Tuning a nanobody against the histidine utilization repressor

The target was the histidine utilization repressor from Alphaproteobacteria: MAADTGAAGLASDMQKMTGPETGAALDKLSGSRREPLYKHMKEQIKKRIESGEWPENHRIPSENELVEALGVSRMTANRALRELAGEGVILRIQGRGSFVMPRKRSTSFLDVRNIADEIHERGSRHRASVILLQQEICGPELAEMLESQPGRTAFHSVIVHHEDEAPIQLEDRFVNAAMAPEYLEQDFNLLTPNAYLTRVAPISRTEQSIEAVLPQPWECRHLAISRSEPCLLIRRRTWSDGALVSSVRLLYPGLRYRLQSTF

The starting nanobody, numbered sequentially rather than by an antibody scheme, was: DVQLQESGGGLVQAGGSLRLSCAASGSIFRNLFLGWWRQAPGKEREFVARIDRDGYADLADSVKGRFTISIDSAENTLALQMNRLKPEDTAVYYCFALSTPLYWGQGTQVTVSS

A model of the two together, with the target as the first chain:
């Protein structure tokens, strides 16, 4: 579209629209009992979202597009977008733009359930992608994590779980081989590691924590998220009759998952 | 893609009136804002007017009171009514539709003779 050429010229020369307090002055010059312009822009964006005209993950006009089209100051456009993000209406992703906030999927933190059951209970389709399934020899840190000894065998699996084809959980699990010697022989496309381990080594104790974290680059690739997307991390260790069975990191994109309870 | 086409430009004597139209290939109500900018020869582009879906309009001080911006939903067009035109209003007028992304028309020439 030829408008890009005109827009580029306009964007490169914004000085005629940048007089003192341009955003504030423009609001006053609009001359009505209407809200400040940044609030009006917010309201118009909210209306599109609330009506469903702009669905989850829909791209919001950029700061530059707002400035270029509306002749508002950069401060005015930035304020509108920052406030919408702070209110949880949109998500700003550095280097990618702003988007309508997606609806979070919900589960109870207190239940030790496998992800496939959670997904099916929501009426959604589960699919697993097995990224890694292998034997490893414990170094000192892994041995400590598994309450084992250096030189002993552990199993390592990395699985991405999908809900309706969207990645929702990255499972990074280490298993004490002595507690589940046939772990590598399982088809984790058919059942989850949690389901299998619970059958062969019934849970006697569970230790869980939840943290807000930023994802590592490899986690971003598998979950299809940016480095800046906050995630929920559940760390879980499980024991069977006093022996540690597994230690797992369950990583959830924070925009797609929430922990929720009703009392 | 939204395609925008301006019409209604031309030559008019000072004090006269013109009505510009901007036709859109998609629904005009799907845009966050619609509006007009203009560029006179040798000058930088300048804001003229904008309007939102609720009919709230903002105009530049230089045209306030003389220009009116409106949406004709039945014809799916954006209009700019320009009254009491001055030679200073001579420019190429561009409509825009702010959606994702921002769309611009190709422009229409308005010339106001003294």

Every structure and binding outcome here came from computational prediction, with nothing measured.

The starting design served as the template, or running best, for D54→F + Y56→F + L98→F. In the binder's CDR2 loop, D54 bonded to target Q44 and K47, and Y56 rested on target H40. In CDR3, L98 lay against target P61, E65, A69 and L70. Under these substitutions, predicted binding was far worse. No reliable pose emerged, though phenylalanine could not have kept the aspartate's salt bridge.

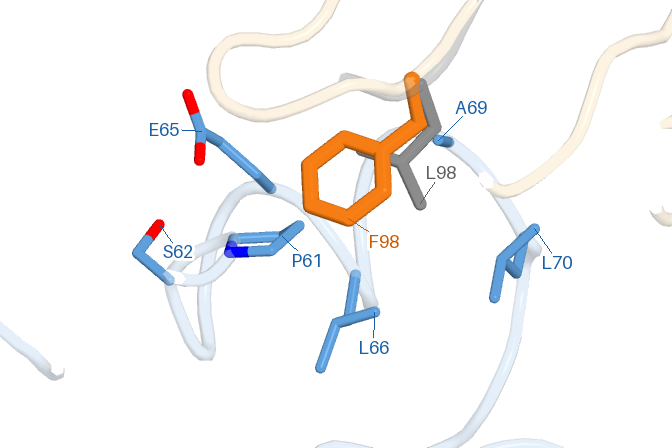
L98→F overlaid on the earlier pose near target P61, E65, A69 and L70, with the old side chain gray, the new one orange and target residues blue. These views use one predicted model apiece and draw its polar contacts as dashes; the text goes by what most predictions agree on, which may be fewer bonds.

Next came D52→Y + R53→L + Y103→I. Binder D52 hydrogen-bonded to target H40 and Q44, binder R53 paired with target E53, and Y103 in CDR3 had no steady partner. Think of this variant as a large downgrade to predicted binding. Its placement was uncertain, perhaps because tyrosine crowded the space the small aspartate had occupied.

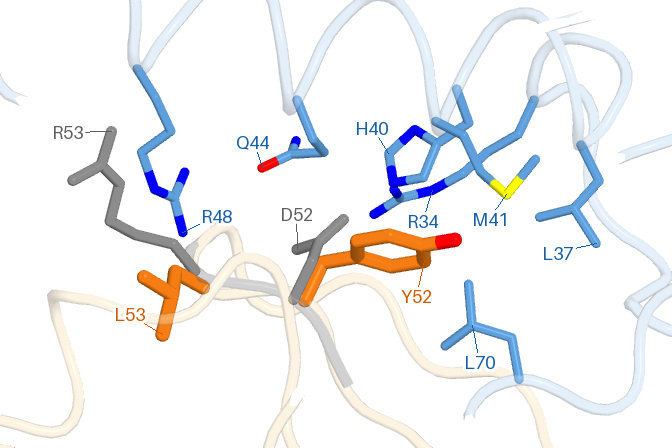
D52→Y + R53→L overlaid on the earlier pose, beside target H40, Q44 and R48.

F96→H + Y103→G changed CDR3, where F96 touched target A69 and L70. Once these were introduced, the nanobody became a much weaker predicted binder, with no dependable pose. Polar histidine may have suited that greasy patch poorly, or glycine may have loosened the loop.

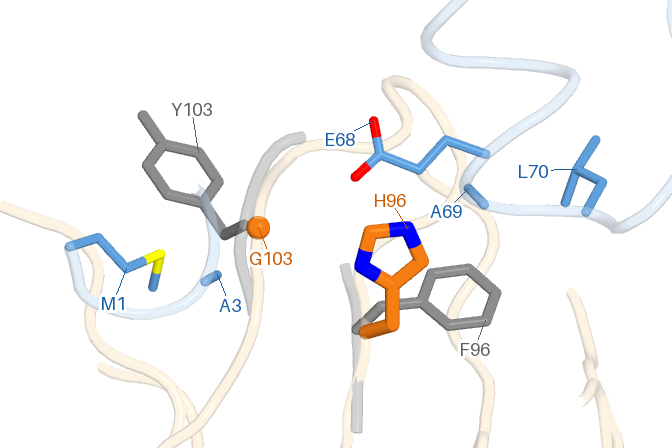
F96→H + Y103→G overlaid on the earlier pose, near target E68, A69 and L70.

L32→T + R50→G + G55→A spanned CDR1 and CDR2. Binder L32 nestled among target Q44, I45, R48 and W54, binder R50 hydrogen-bonded to the backbone of target L70, and G55 made no lasting contact. The model's guess was that this greatly weakened binding. It offered no trustworthy pose, but shrinking two engaged side chains plausibly removed support.

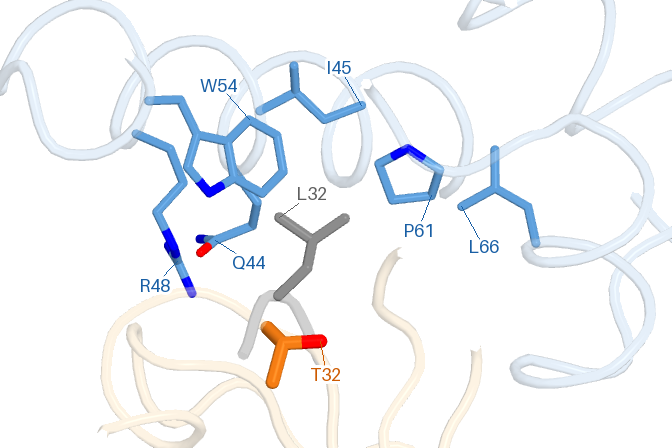
L32→T overlaid on the earlier pose, among target Q44, I45, R48 and W54.

R50→Y + D52→Q + Y103→F replaced the binder's hydrogen-bonding partners for target L70, H40 and Q44, along with the unengaged tyrosine. What this did to predicted binding was weaken it sharply. The complex could not be placed reliably, possibly because the new CDR2 side chains had unsuitable shapes for those bonds.

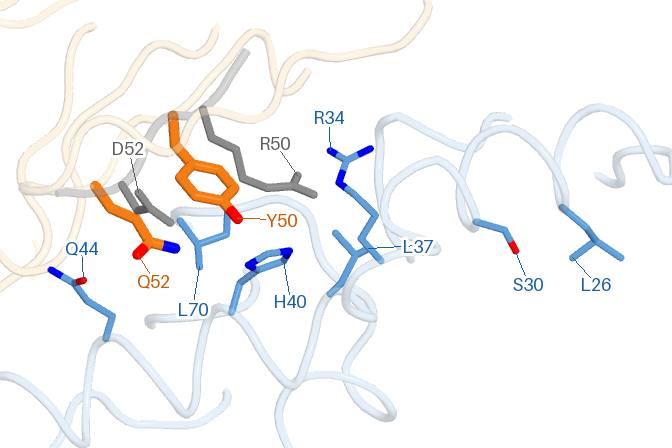
R50→Y + D52→Q near target L37, H40, Q44 and L70.

Y56→D + L98→V removed the ring resting on target H40 and shortened the leucine beside target P61 and A69. Under this pair, computed binding was far worse, and no convincing pose formed. Lost packing surface at either position could have been responsible.

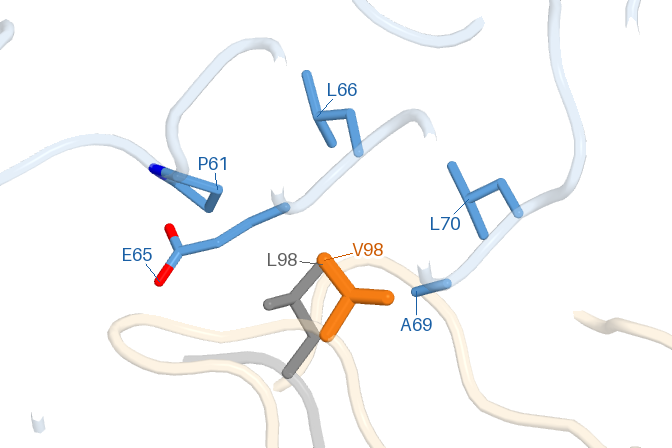
L98→V beside target P61, E65, A69 and L70.

R30→K + G55→E altered a CDR1 arginine that only grazed target R48 and E53, plus the free CDR2 glycine. Think of this as roughly neutral for predicted binding, so the template stayed. Binder K30 brushed target E53 and W54, E55 found no stable partner, and a shifted pose separated framework W37 from target M17. Both positions were probably too peripheral to matter much.

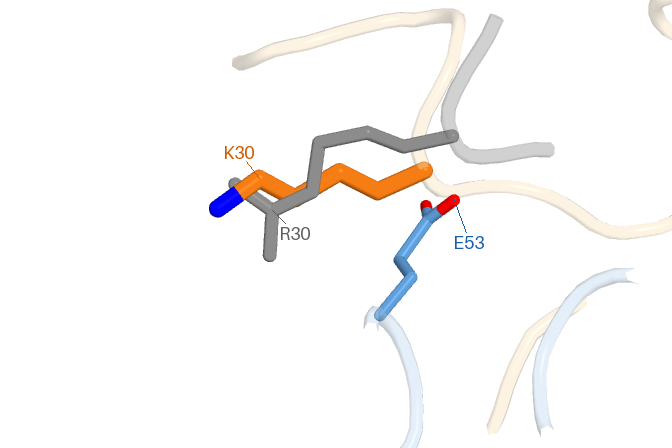
R30→K next to target E53.

D52→Y + Y56→S changed two binder residues that met target H40. Once both were in place, the nanobody became a far weaker binder in the prediction, without a credible pose. Added bulk at 52, the missing ring at 56, or both could explain it.

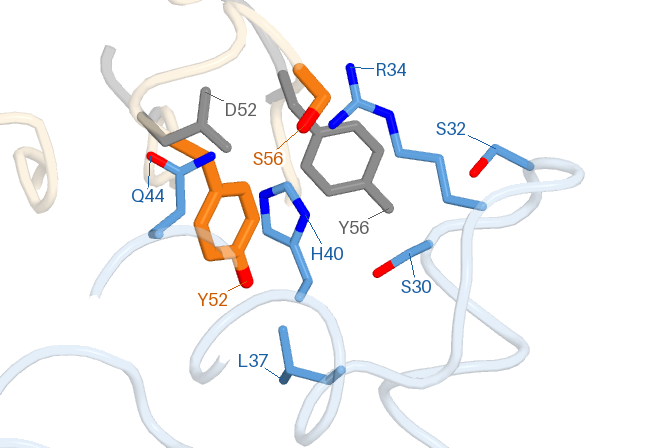
D52→Y + Y56→S overlaid on the earlier pose, near target L37, H40 and Q44.

R53→D + Y103→I replaced the unengaged tyrosine and reversed the charge of an arginine that paired with target E53 but sat near positive target R48. The computed guess was that binding stayed about the same, and the template was kept. Binder D53 formed salt bridges with target K47 and R48, I103 stayed free, and the pose moved, parting binder W37 from target M17. Gains and losses may have cancelled.

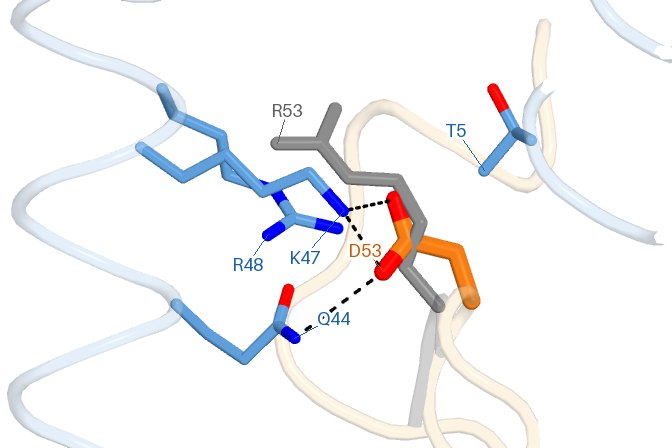
R53→D near target K47 and R48, with the old binder overlaid on the new pose.

In A57→W + S99→Y + T100→S, the CDR2 alanine had no regular contact. In CDR3, S99 skimmed target P61 and E65, and T100 held target R59. What these substitutions did to predicted binding was strengthen it, and the variant became the template. In a shifted pose, W57 met target L29, Y99 lay against target W54 and H58, and S100 hydrogen-bonded to target R59 while touching target P61. The new aromatic packing likely helped, though no substitution was tested alone.

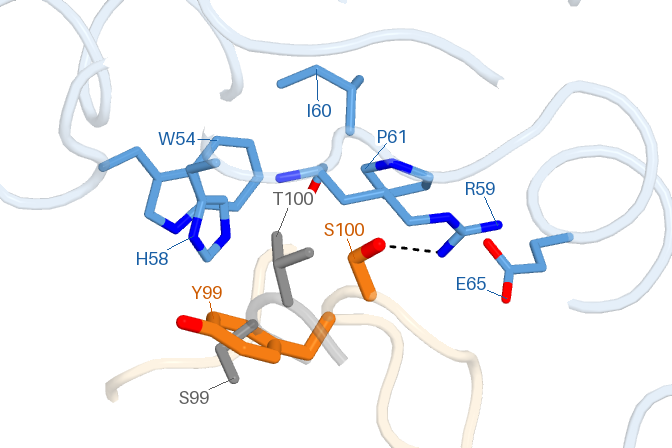
S99→Y + T100→S among target W54, H58, R59 and P61.

D52→S + P101→S replaced the aspartate bonded to target H40 and Q44 and a CDR3 proline lightly touching target R59 and E65. Under this pair, modelled binding was better, and both were carried forward. S52 kept the bond to target H40, and S101 gained one to target R59. As the pose adjusted, binder F33 reached target L37 and the backbone of binder R30 bonded to target R48, while some CDR3 contacts lapsed. Small polar side chains may have allowed a better fit.

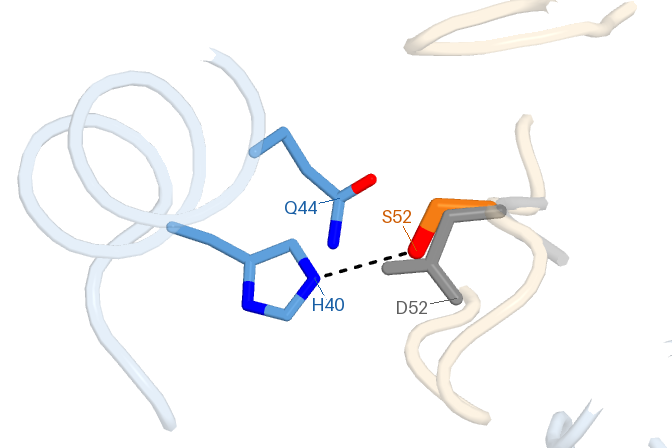
D52→S beside target H40 and Q44, with the old binder overlaid on the new pose.

F29→D + R53→Q changed a CDR1 phenylalanine that scarcely reached target R48 and the arginine lying near target R48 and E53. Think of this as an upgrade to predicted binding, which made it the new template. D29 remained marginal and Q53 touched target M1, while a shift brought framework T68 onto target P20 and binder Y99 onto target E53. Less repulsion near target R48 was a plausible reason, and either substitution could have contributed.

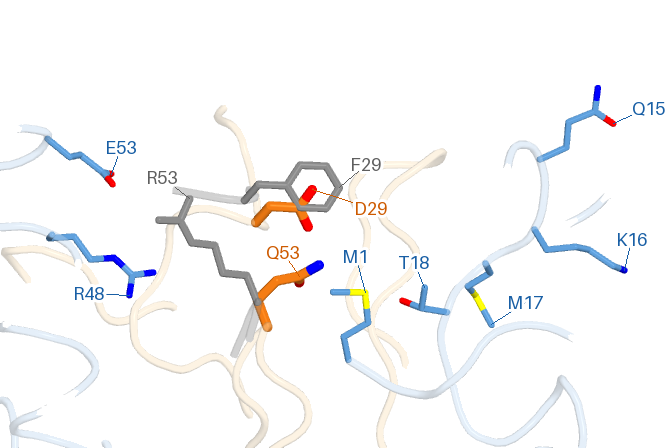
F29→D + R53→Q with target M1, R48 and E53.

S52→D + Y99→D + S101→T altered the serines bonded to target H40 and R59, and the tyrosine that now packed against and hydrogen-bonded to target E53 and W54. Once these were introduced, the nanobody became a much weaker predicted binder, and the template stood. D52 regained target Q44, and D99 bonded to target R48 and W54. However, the ring's packing vanished, T101 only grazed target R59, and binder Y56 and F33 lost contacts as the pose moved. The added polar bonds apparently could not compensate.

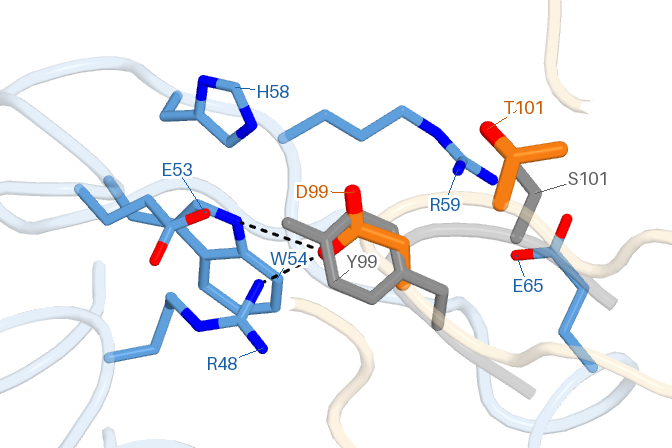
Y99→D + S101→T near target R48, E53, W54 and R59.

Y56→H + Y99→Q replaced one tyrosine lying on target L37 and H40 and another holding target E53 and W54. The model's guess was that this weakened binding, so neither was kept. In the altered pose, H56 engaged target R33 and H40, Q99 made only glancing contact with target W54 and P61, and binder F33 left target L37. Reduced aromatic packing was a likely cause.

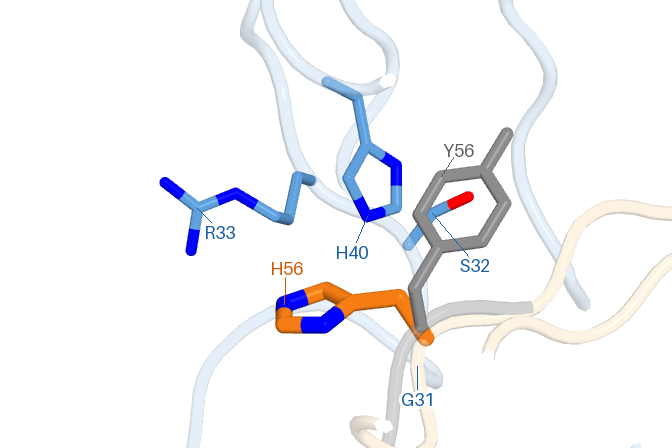
Y56→H near target R33 and H40, with the old binder overlaid on the new pose.

The best design overall carried F29→D + D52→S + R53→Q + A57→W + S99→Y + T100→S + P101→S. It had a confidently modelled interface and far better predicted binding than the start: DVQLQESGGGLVQAGGSLRLSCAASGSIDRNLFLGWWRQAPGKEREFVARISQDGYWDLADSVKGRFTISIDSAENTLALQMNRLKPEDTAVYYCFALYSSLYWGQGTQVTVSS

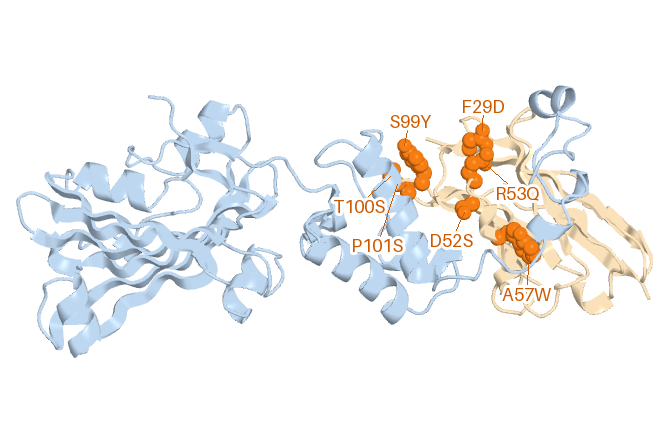
The final complex, with the target pale blue, the binder pale orange and side chains that differ from the start as orange spheres.

Against this target, the predictions favored a hydrophobic core. Binder L32 sat against target I45 and W54, binder F33 against target L37, M41 and L70, and binder W37, F96, L98 and L102 around target A69. They also favored tyrosines at binder 56 and 99, covering target L37 and H40 on one side and target E53 and W54 on the other. Tryptophan at binder 57 accompanied a gain, although its final contact was through its backbone.

Around that core, the predictions favored small hydrogen-bonding residues, with serine at binder 52 for target H40 and at 100 and 101 for target R59. They retained binder R50 for the backbone of target L70, binder D54 for target Q44 and K47, and binder W104 for target E68. Neutral glutamine at binder 53 avoided placing a positive charge near target R48.

The predictions argued against enlarging binder 52, stripping the ring from 56 or 99, or disturbing 32, 50, 54, 96 and 98. Because every variant combined substitutions, each of these single-position preferences remained an inference.